# Side-chain replacements in an antibody Fv directed at a Bosea DUF1902 protein

The target is a DUF1902 domain-containing protein from Bosea sp.

Target sequence: MDSKLALRVFVSHDAANSVWFVVESDIPGLNVEAPSLDALVEAVTDLAPDLIGDNMRDRDRASSEIAISIRHQLTVKPLQAA

Starting Fv, numbered sequentially along each chain: VH: QVQLVQSGAEVKKPGSSVKVSCKASGGTGRRQIISWVRQAPGQGLEWMGWILVRYGVFNYAQKFQGRVIITADESSNTAYMELNSLKSEDTAVYYCAKMDYGSSYDYDDKDTGSLDIWGQGTMVTVSS VL: DIVLTQTPLSLPVSLGDQASISCRSSQSILYYNGIDRFHWYLQKPGQSPKLLIYKASNRESGVPDRFSGSGSGTDFTLKISRVEAEDLGVYFCSQLDVNMRFTFGAGTKLELK

Here is the predicted structure of the unmutated complex.
Amino acid sequence: MDSKLALRVFVSHDAANSVWFVVESDIPGLNVEAPSLDALVEAVTDLAPDLIGDNMRDRDRASSEIAISIRHQLTVKPLQAA
Amino acid sequence: QVQLVQSGAEVKKPGSSVKVSCKASGGTGRRQIISWVRQAPGQGLEWMGWILVRYGVFNYAQKFQGRVIITADESSNTAYMELNSLKSEDTAVYYCAKMDYGSSYDYDDKDTGSLDIWGQGTMVTVSS
Amino acid sequence: DIVLTQTPLSLPVSLGDQASISCRSSQSILYYNGIDRFHWYLQKPGQSPKLLIYKASNRESGVPDRFSGSGSGTDFTLKISRVEAEDLGVYFCSQLDVNMRFTFGAGTKLELK
Repeated sequence: MDSKLALRVFVSHDAANSVWFVVESDIPGLNVEAPSLDALVEAVTDLAPDLIGDNMRDRDRASSEIAISIRHQLTVKPLQAA
Repeated sequence: QVQLVQSGAEVKKPGSSVKVSCKASGGTGRRQIISWVRQAPGQGLEWMGWILVRYGVFNYAQKFQGRVIITADESSNTAYMELNSLKSEDTAVYYCAKMDYGSSYDYDDKDTGSLDIWGQGTMVTVSS
Repeated sequence: DIVLTQTPLSLPVSLGDQASISCRSSQSILYYNGIDRFHWYLQKPGQSPKLLIYKASNRESGVPDRFSGSGSGTDFTLKISRVEAEDLGVYFCSQLDVNMRFTFGAGTKLELK
């Protein structure tokens, strides 16, 4: 990453309530819930420039592009030989 | 100019639910965020949550987490607030209010989350 | 959560008086971009609240210049240079925090002596 900063947004799914939500974010203010992952991603893309500019002074440099990584971690168990 | 028109007054029994609507008219920008704020008789203002109408993305005040459901219908430009398990202390006027928060190519200095347009309020009375 | 403490809670005045209302935040609300996300509202009897001052010191369209907002960070003041009958009502301060959540002060009732 030579000139771009990467900010992480961790998301999770609450299957019982059928919502996706932000668990943790490098961008302060992304404490949001959505009815689908697609809606959450679109809202993050829409809100992030303003939240970065408002809440993250070091990230508000002109001409810099900022990459956003939206992550959902899953845990699986490997199959065992019979 | 944007106007917010809310559904009419309601009388409810304890333990029931209420759903208040808030219809925006008069044209809006790309990012319409509707906040819900209530006011018990003789009391101050209490924020309940907001919804970004276009995407249905929401944020609830911690006090109301688990009891409030805020939804939106983009096609009718209407937001809804449902409050469950009503108690007598939920008797209040419920307001919707528009917040414009976000970037503007014109350097709009109102983009700091002010609630500039308010609905007329919906009285919800919870009595035995 | 950020707590906004308004003083006084009641402010009796005569018409033509100068009025001053204070709002103190439990922590600084001045953000890295130099903006206080702090606003004043007026609620007249029987009406919805209306935005009066946004961003601590900016008058909303149609608000007379006898209203002025000042302060930054933790201490904010609303002043009315010459109170008129239409100014009576309850004044609320509010803030939007970094998590995009609102809080309001308890309100200050401006009323005739």

All structures here are predicted, and every verdict on binding comes from scoring their interfaces, not from measurement.

## 1. Heavy-chain Y55K

Heavy-chain Y55, in CDR-H2, rests against the target's helical residues E42, A43 and D46 and hydrogen-bonds to D46. With lysine in its place, the Fv is far less likely to bind than the starting design, by the model. No reliable arrangement of the complex emerges. Although a positive charge might seem suited to these acidic neighbours, the site probably needs a firm nonpolar surface, which flexible lysine supplies poorly.

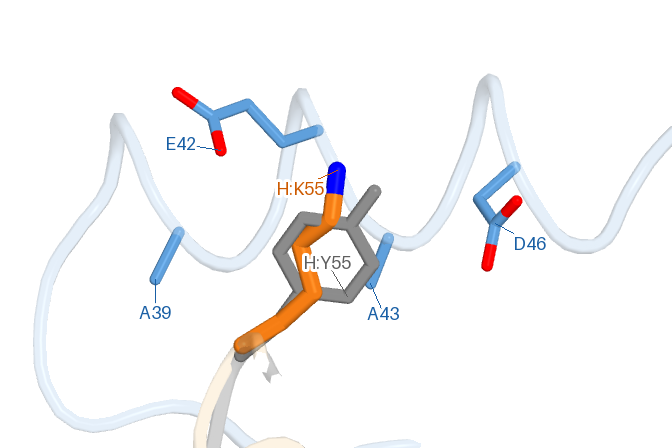
Heavy-chain Y55K beside target A39, E42, A43 and D46, with the old side chain in gray, the new one in orange and target residues in blue. In every panel, a dashed line is a polar contact in that particular model; only those that persist from model to model count as bonds in the text.

## 2. Light-chain N99Y

Tyrosine replaces light-chain N99, a CDR-L3 residue that lies against target N31 and forms a hydrogen bond with it. By the score, this variant is inferior to the starting design, which remains the current lead. The ring still touches N31, but the hydrogen bond is gone, suggesting that a compact polar group suits this target loop better than a bulky aromatic one.

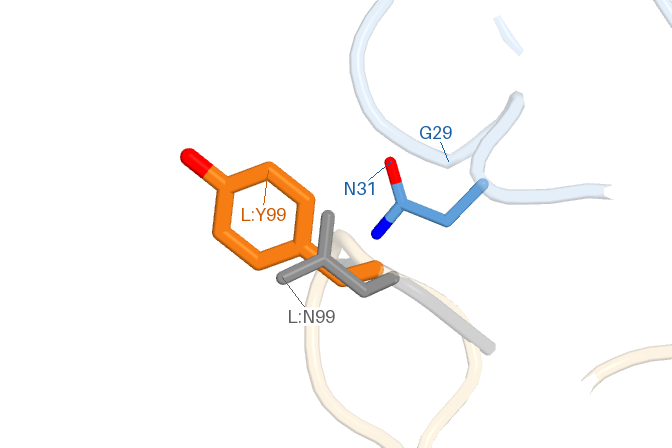
Light-chain N99Y with target G29 and N31.

## 3. Heavy-chain Y101P

In CDR-H3, heavy-chain Y101 leans on target D50 and hydrogen-bonds to target D54, both helical residues. Changing it to proline gives a far inferior design by the score. The model cannot place the Fv with confidence. Proline removes the aromatic ring and restricts the backbone, and either effect could be responsible.

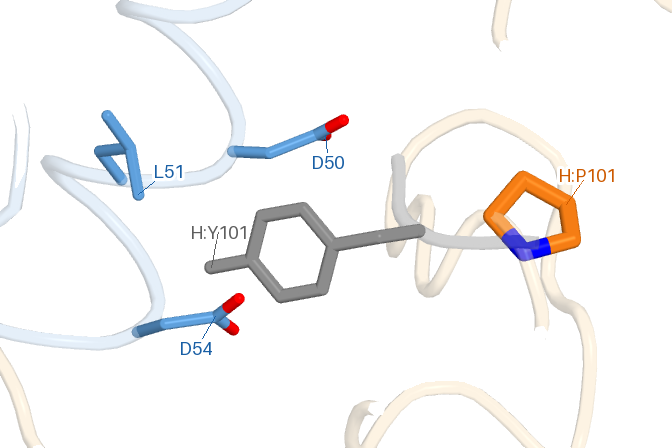
Heavy-chain Y101P with target D50, L51 and D54.

## 4. Heavy-chain R30N

Heavy-chain R30, in CDR-H1, forms a salt bridge with target D46 and here becomes a neutral asparagine. The model finds the variant about as likely to bind as the current lead, and arginine is retained. The asparagine has no consistent contact with the target. This salt bridge therefore seems dispensable, perhaps because heavy-chain R31 also pairs with D46.

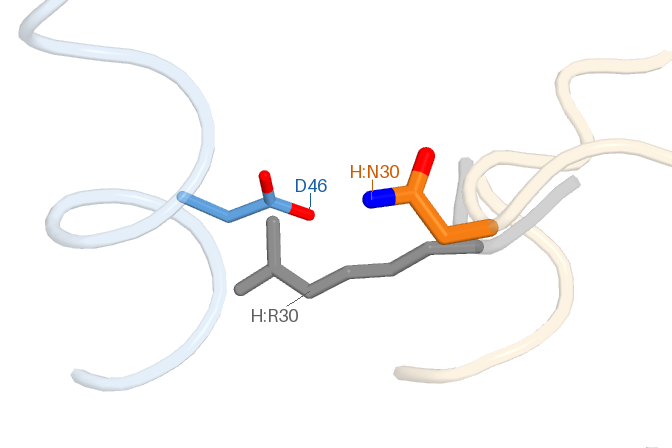
Heavy-chain R30N with target D46.

## 5. Heavy-chain S104D

This replacement puts a negatively charged aspartate at heavy-chain S104, a CDR-H3 position without a stable partner on the target. The variant is superior by the score and becomes the current lead, so S104D is carried forward. Aspartate makes no lasting contact either, and the contacts leave the gain unexplained. An influence on the shape of the loop is one possibility.

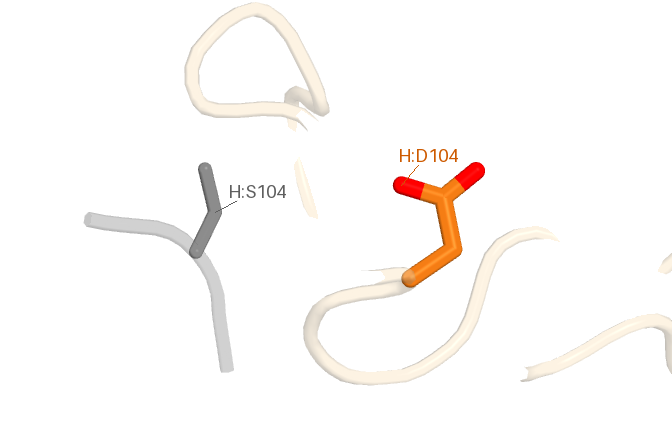
Heavy-chain S104D, with the old binder laid onto the new pose and no target residue near enough to draw.

## 6. Heavy-chain R31Y

Heavy-chain R31, in CDR-H1, forms salt bridges with target D46 and D50, hydrogen-bonds to the D46 backbone and lies along D46 and L47. A tyrosine here leaves the Fv much less likely to bind, by the model.

The ring preserves contact with D46 and L47 but none of the polar bonds. Elsewhere, heavy-chain V57 loses target A39, light-chain Y31 meets target N55, and light-chain V98 trades its backbone hydrogen bond to N55 for one to target G29. The likeliest cause of the decline is the loss of a positive charge facing the acidic helix.

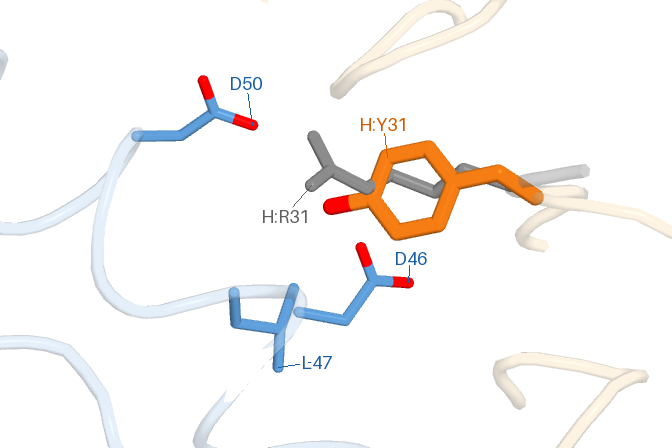
Heavy-chain R31Y with target D46, L47 and D50.

## 7. Light-chain R101E

Glutamate reverses the charge of light-chain R101, a CDR-L3 residue that only grazes target N31. The score is essentially unchanged, and the replacement is not adopted. Glutamate touches N31 just as lightly, while light-chain N33 gains a hydrogen bond to target D54 and light-chain V98 gains a backbone bond to target G29. The position appears too peripheral for its charge to matter much.

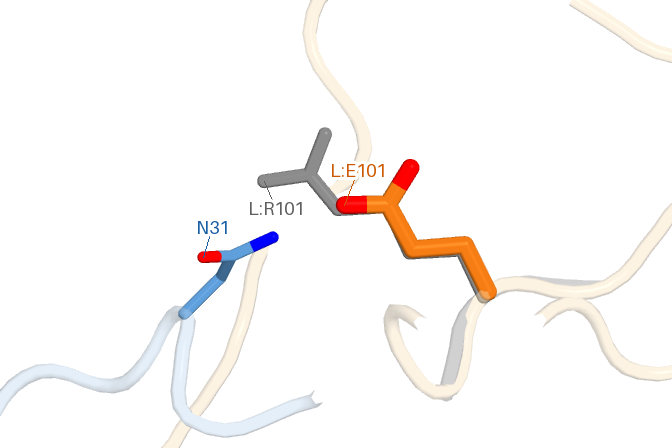
Light-chain R101E with target N31.

## 8. Heavy-chain Y101F

In the current lead, heavy-chain Y101 contacts target D50 and D54 and hydrogen-bonds to the latter. Phenylalanine, which lacks only the hydroxyl, is neither superior nor inferior by the score, so tyrosine stays. The new ring sits against target D50 and L51 without the bond to D54. This implies that the ring contributes more than the hydroxyl does.

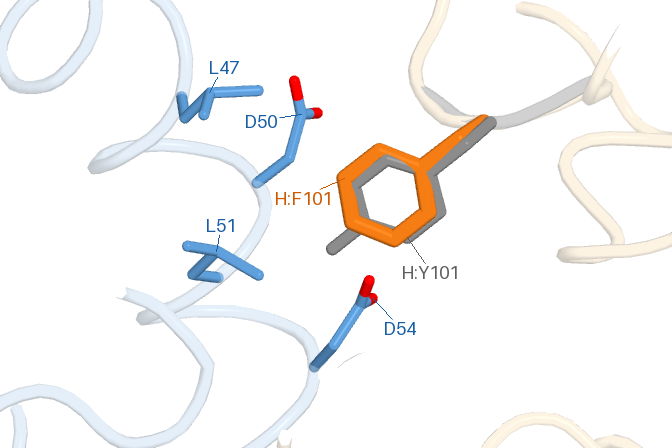
Heavy-chain Y101F with target L47, D50, L51 and D54.

## 9. Heavy-chain S103N

Heavy-chain S103, in CDR-H3, makes marginal contact with target D50 and is exchanged for the larger, still polar asparagine. By the model, binding is about as likely as before, and the current lead stands. Asparagine also merely brushes D50, so its amide apparently finds nothing useful to engage.

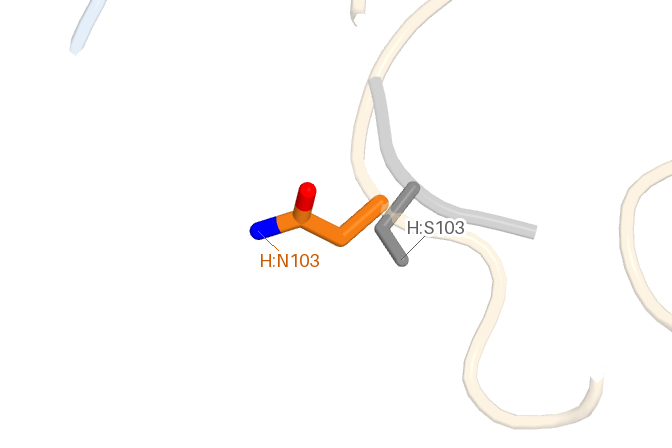
Heavy-chain S103N, with no target residue close enough to be shown.

## 10. Light-chain N99P

Proline takes the place of light-chain N99, which in the current lead only skims target G29 and N31. The result is far inferior by the score, and the predicted complex has no dependable geometry. Losing such light contacts hardly accounts for this. More plausibly, proline distorts CDR-L3 and disturbs the adjacent light-chain V98 and M100, which both meet the target in the starting design.

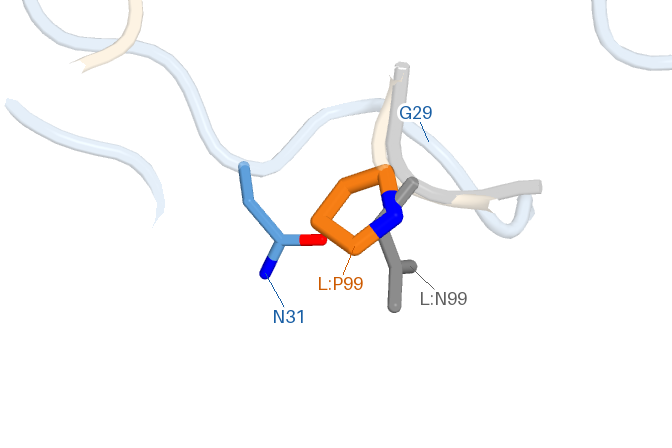
Light-chain N99P, laid onto the earlier design's pose, with target G29 and N31.

## 11. Heavy-chain V57Y

Heavy-chain V57, in CDR-H2, sits between the target's strand residues V32 and A34 and its helical residues A39 and A43. When it becomes tyrosine, the model rates the Fv far less likely to bind. No convincing docked position remains. The nonpolar space between strand and helix is probably too narrow for an aromatic ring.

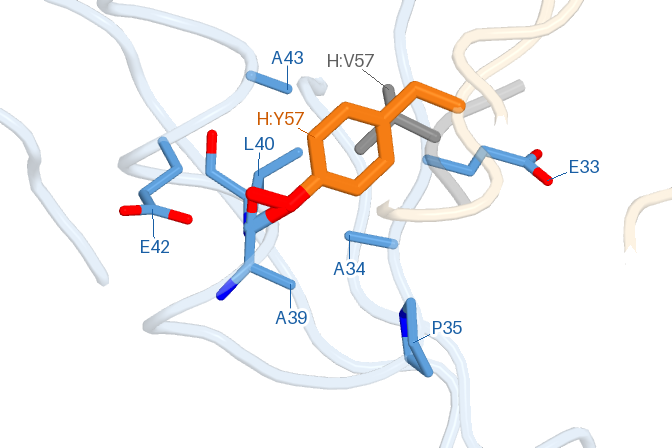
Heavy-chain V57Y with nearby target residues, including E33, A34, A39 and A43.

## 12. Heavy-chain L52S

Heavy-chain L52, also in CDR-H2, makes a hydrophobic contact with target L47. The serine variant proves greatly inferior to the current lead by the score. Its placement on the target is uncertain, so no new contacts can be assigned. A short polar side chain presumably cannot cover L47 as leucine does.

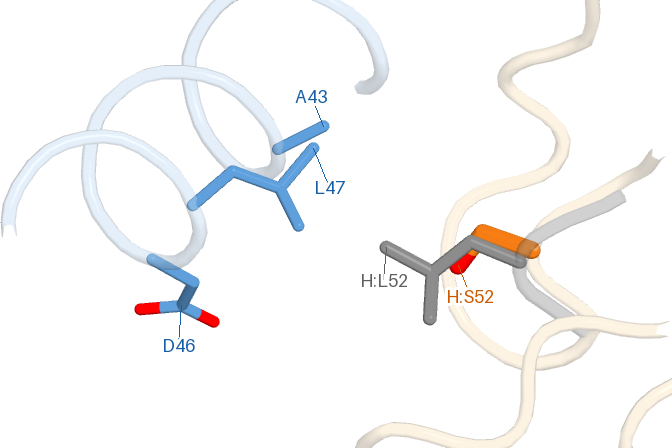
Heavy-chain L52S with target A43, D46 and L47.

## 13. Heavy-chain Y101L

Leucine replaces heavy-chain Y101, whose side chain lies over target D50 and D54 and hydrogen-bonds to D54. By the model, this Fv is much less likely to bind. The prediction does not settle on a trustworthy complex. Set beside the proline and phenylalanine variants, this suggests that hydrophobicity is insufficient and that the position needs a broad, flat ring.

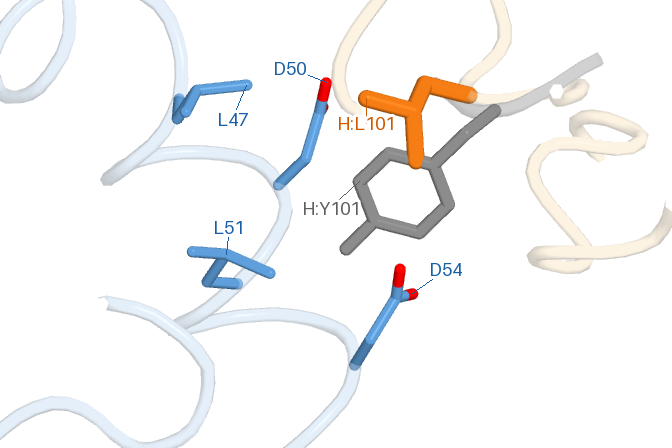
Heavy-chain Y101L with target L47, D50, L51 and D54.

## 14. Heavy-chain Y55I

Heavy-chain Y55 still rests on target E42, A43 and D46, although the current lead lacks its original hydrogen bond. Isoleucine at this position is superior by the score, and heavy-chain Y55I+S104D becomes the current lead.

Isoleucine keeps those contacts and takes over target A39 from heavy-chain V57. Meanwhile, the neighbouring heavy-chain R54 gains salt bridges with E42 and D46. A compact, branched side chain may provide the nonpolar surface that lysine does not, while leaving the arginine room to reach the acids.

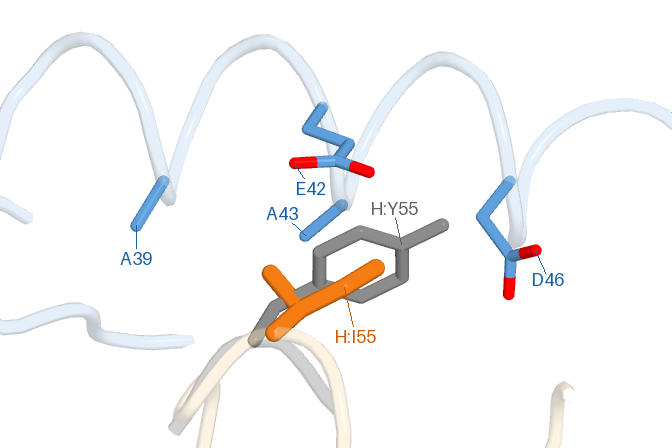
Heavy-chain Y55I with target A39, E42, A43 and D46.

## 15. Heavy-chain V57P

Heavy-chain V57, now in contact with target V32 and A43, is changed to proline. The score marks this variant as far inferior, and the model offers no credible binding geometry. Because proline is close to valine in size, the backbone is the likelier problem. A distortion here could disrupt the main-chain hydrogen bond between heavy-chain F58 and target E33 seen in the starting design.

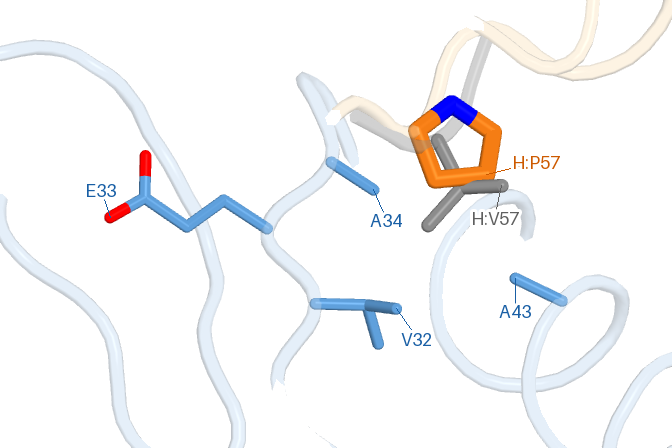
Heavy-chain V57P with target V32, E33, A34 and A43.

## 16. Heavy-chain V57A

Alanine shortens heavy-chain V57, which faces target V32 and A43, to a single methyl group. The Fv is far more likely to bind, by the model, and the replacement joins the current lead.

Alanine only lightly touches target V32, E33, A34 and A43. The added contacts lie elsewhere: heavy-chain L52 settles against target A43 and L47, and light-chain M100 reaches L47. A small residue that leaves the backbone unconstrained probably lets the surrounding surfaces fit more closely, a reading consistent with the tyrosine and proline results.

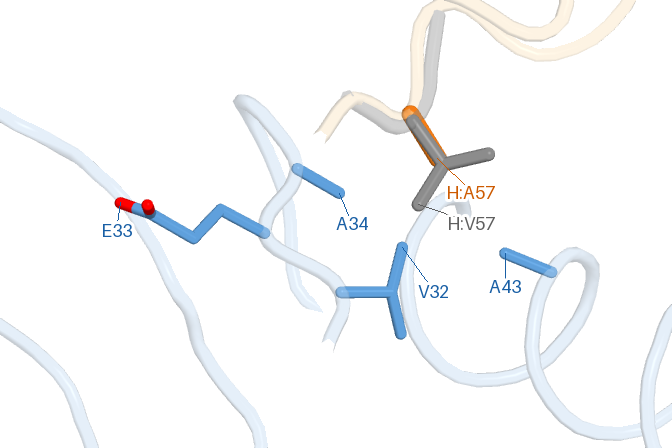
Heavy-chain V57A with target V32, E33, A34 and A43.

## 17. Light-chain N99S

Serine replaces light-chain N99, which in the current lead hydrogen-bonds to target N31. The two designs are about level by the score, and asparagine is kept. Serine also bonds to N31, so either small polar residue seems able to fill a role that tyrosine and proline do not.

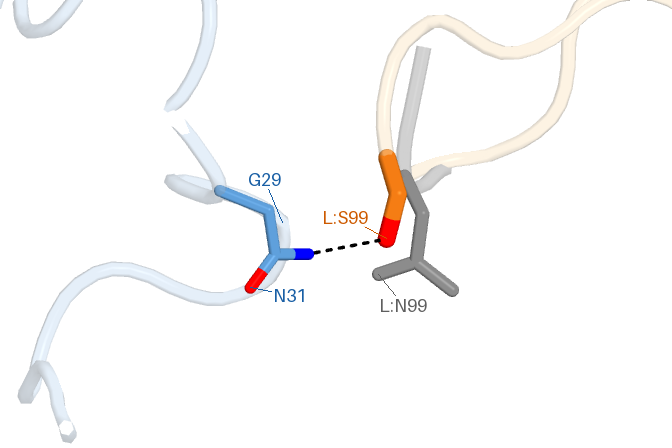
Light-chain N99S with target G29 and N31.

## The resulting design and the target's preferences

The best design carries heavy-chain Y55I+V57A+S104D. Its interface is predicted with confidence, and by the model it is far more likely to bind than the starting Fv.

Final sequence: VH: QVQLVQSGAEVKKPGSSVKVSCKASGGTGRRQIISWVRQAPGQGLEWMGWILVRIGAFNYAQKFQGRVIITADESSNTAYMELNSLKSEDTAVYYCAKMDYGSDYDYDDKDTGSLDIWGQGTMVTVSS VL: DIVLTQTPLSLPVSLGDQASISCRSSQSILYYNGIDRFHWYLQKPGQSPKLLIYKASNRESGVPDRFSGSGSGTDFTLKISRVEAEDLGVYFCSQLDVNMRFTFGAGTKLELK

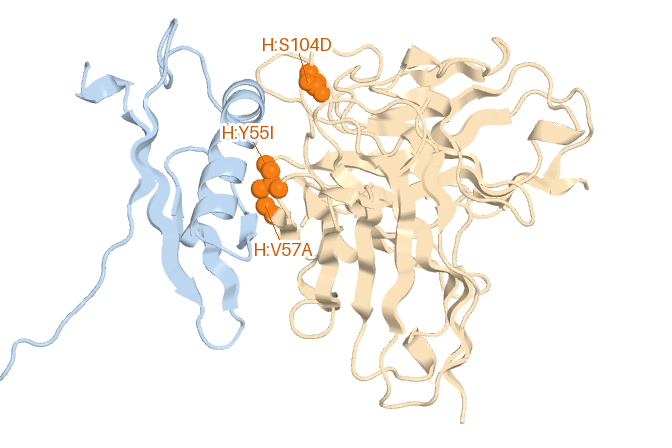
The whole final complex, with the target in pale blue, the binder in pale orange and the side chains that differ from the start as orange spheres.

The predictions favor positive charges placed directly against the target's acidic helical residues. Heavy-chain R31 pairs with D46 and D50, heavy-chain R54 with E42 and D46, and light-chain R37 with D54. Charge matters little at heavy-chain 30 or light-chain 101, while aspartate is preferred to serine at heavy-chain 104 for reasons the contacts do not reveal.

Alongside these salt bridges, the model favors closely fitted nonpolar groups: heavy-chain I55 against target A39 and A43, heavy-chain L52 and light-chain M100 around target L47, and an aromatic ring at heavy-chain 101 over target D50. Heavy-chain 57 does best as a small alanine, next to the backbone bond between heavy-chain F58 and target E33. Light-chain 99 suits a small hydrogen-bonding partner for target N31, while light-chain Y32 and V98 contact the region around target N55.

The predictions argue against tyrosine at heavy-chain 31 or 57 or light-chain 99, lysine at heavy-chain 55, serine at heavy-chain 52 and loss of the aromatic ring at heavy-chain 101. Proline is strongly disfavored at every position where it is tried.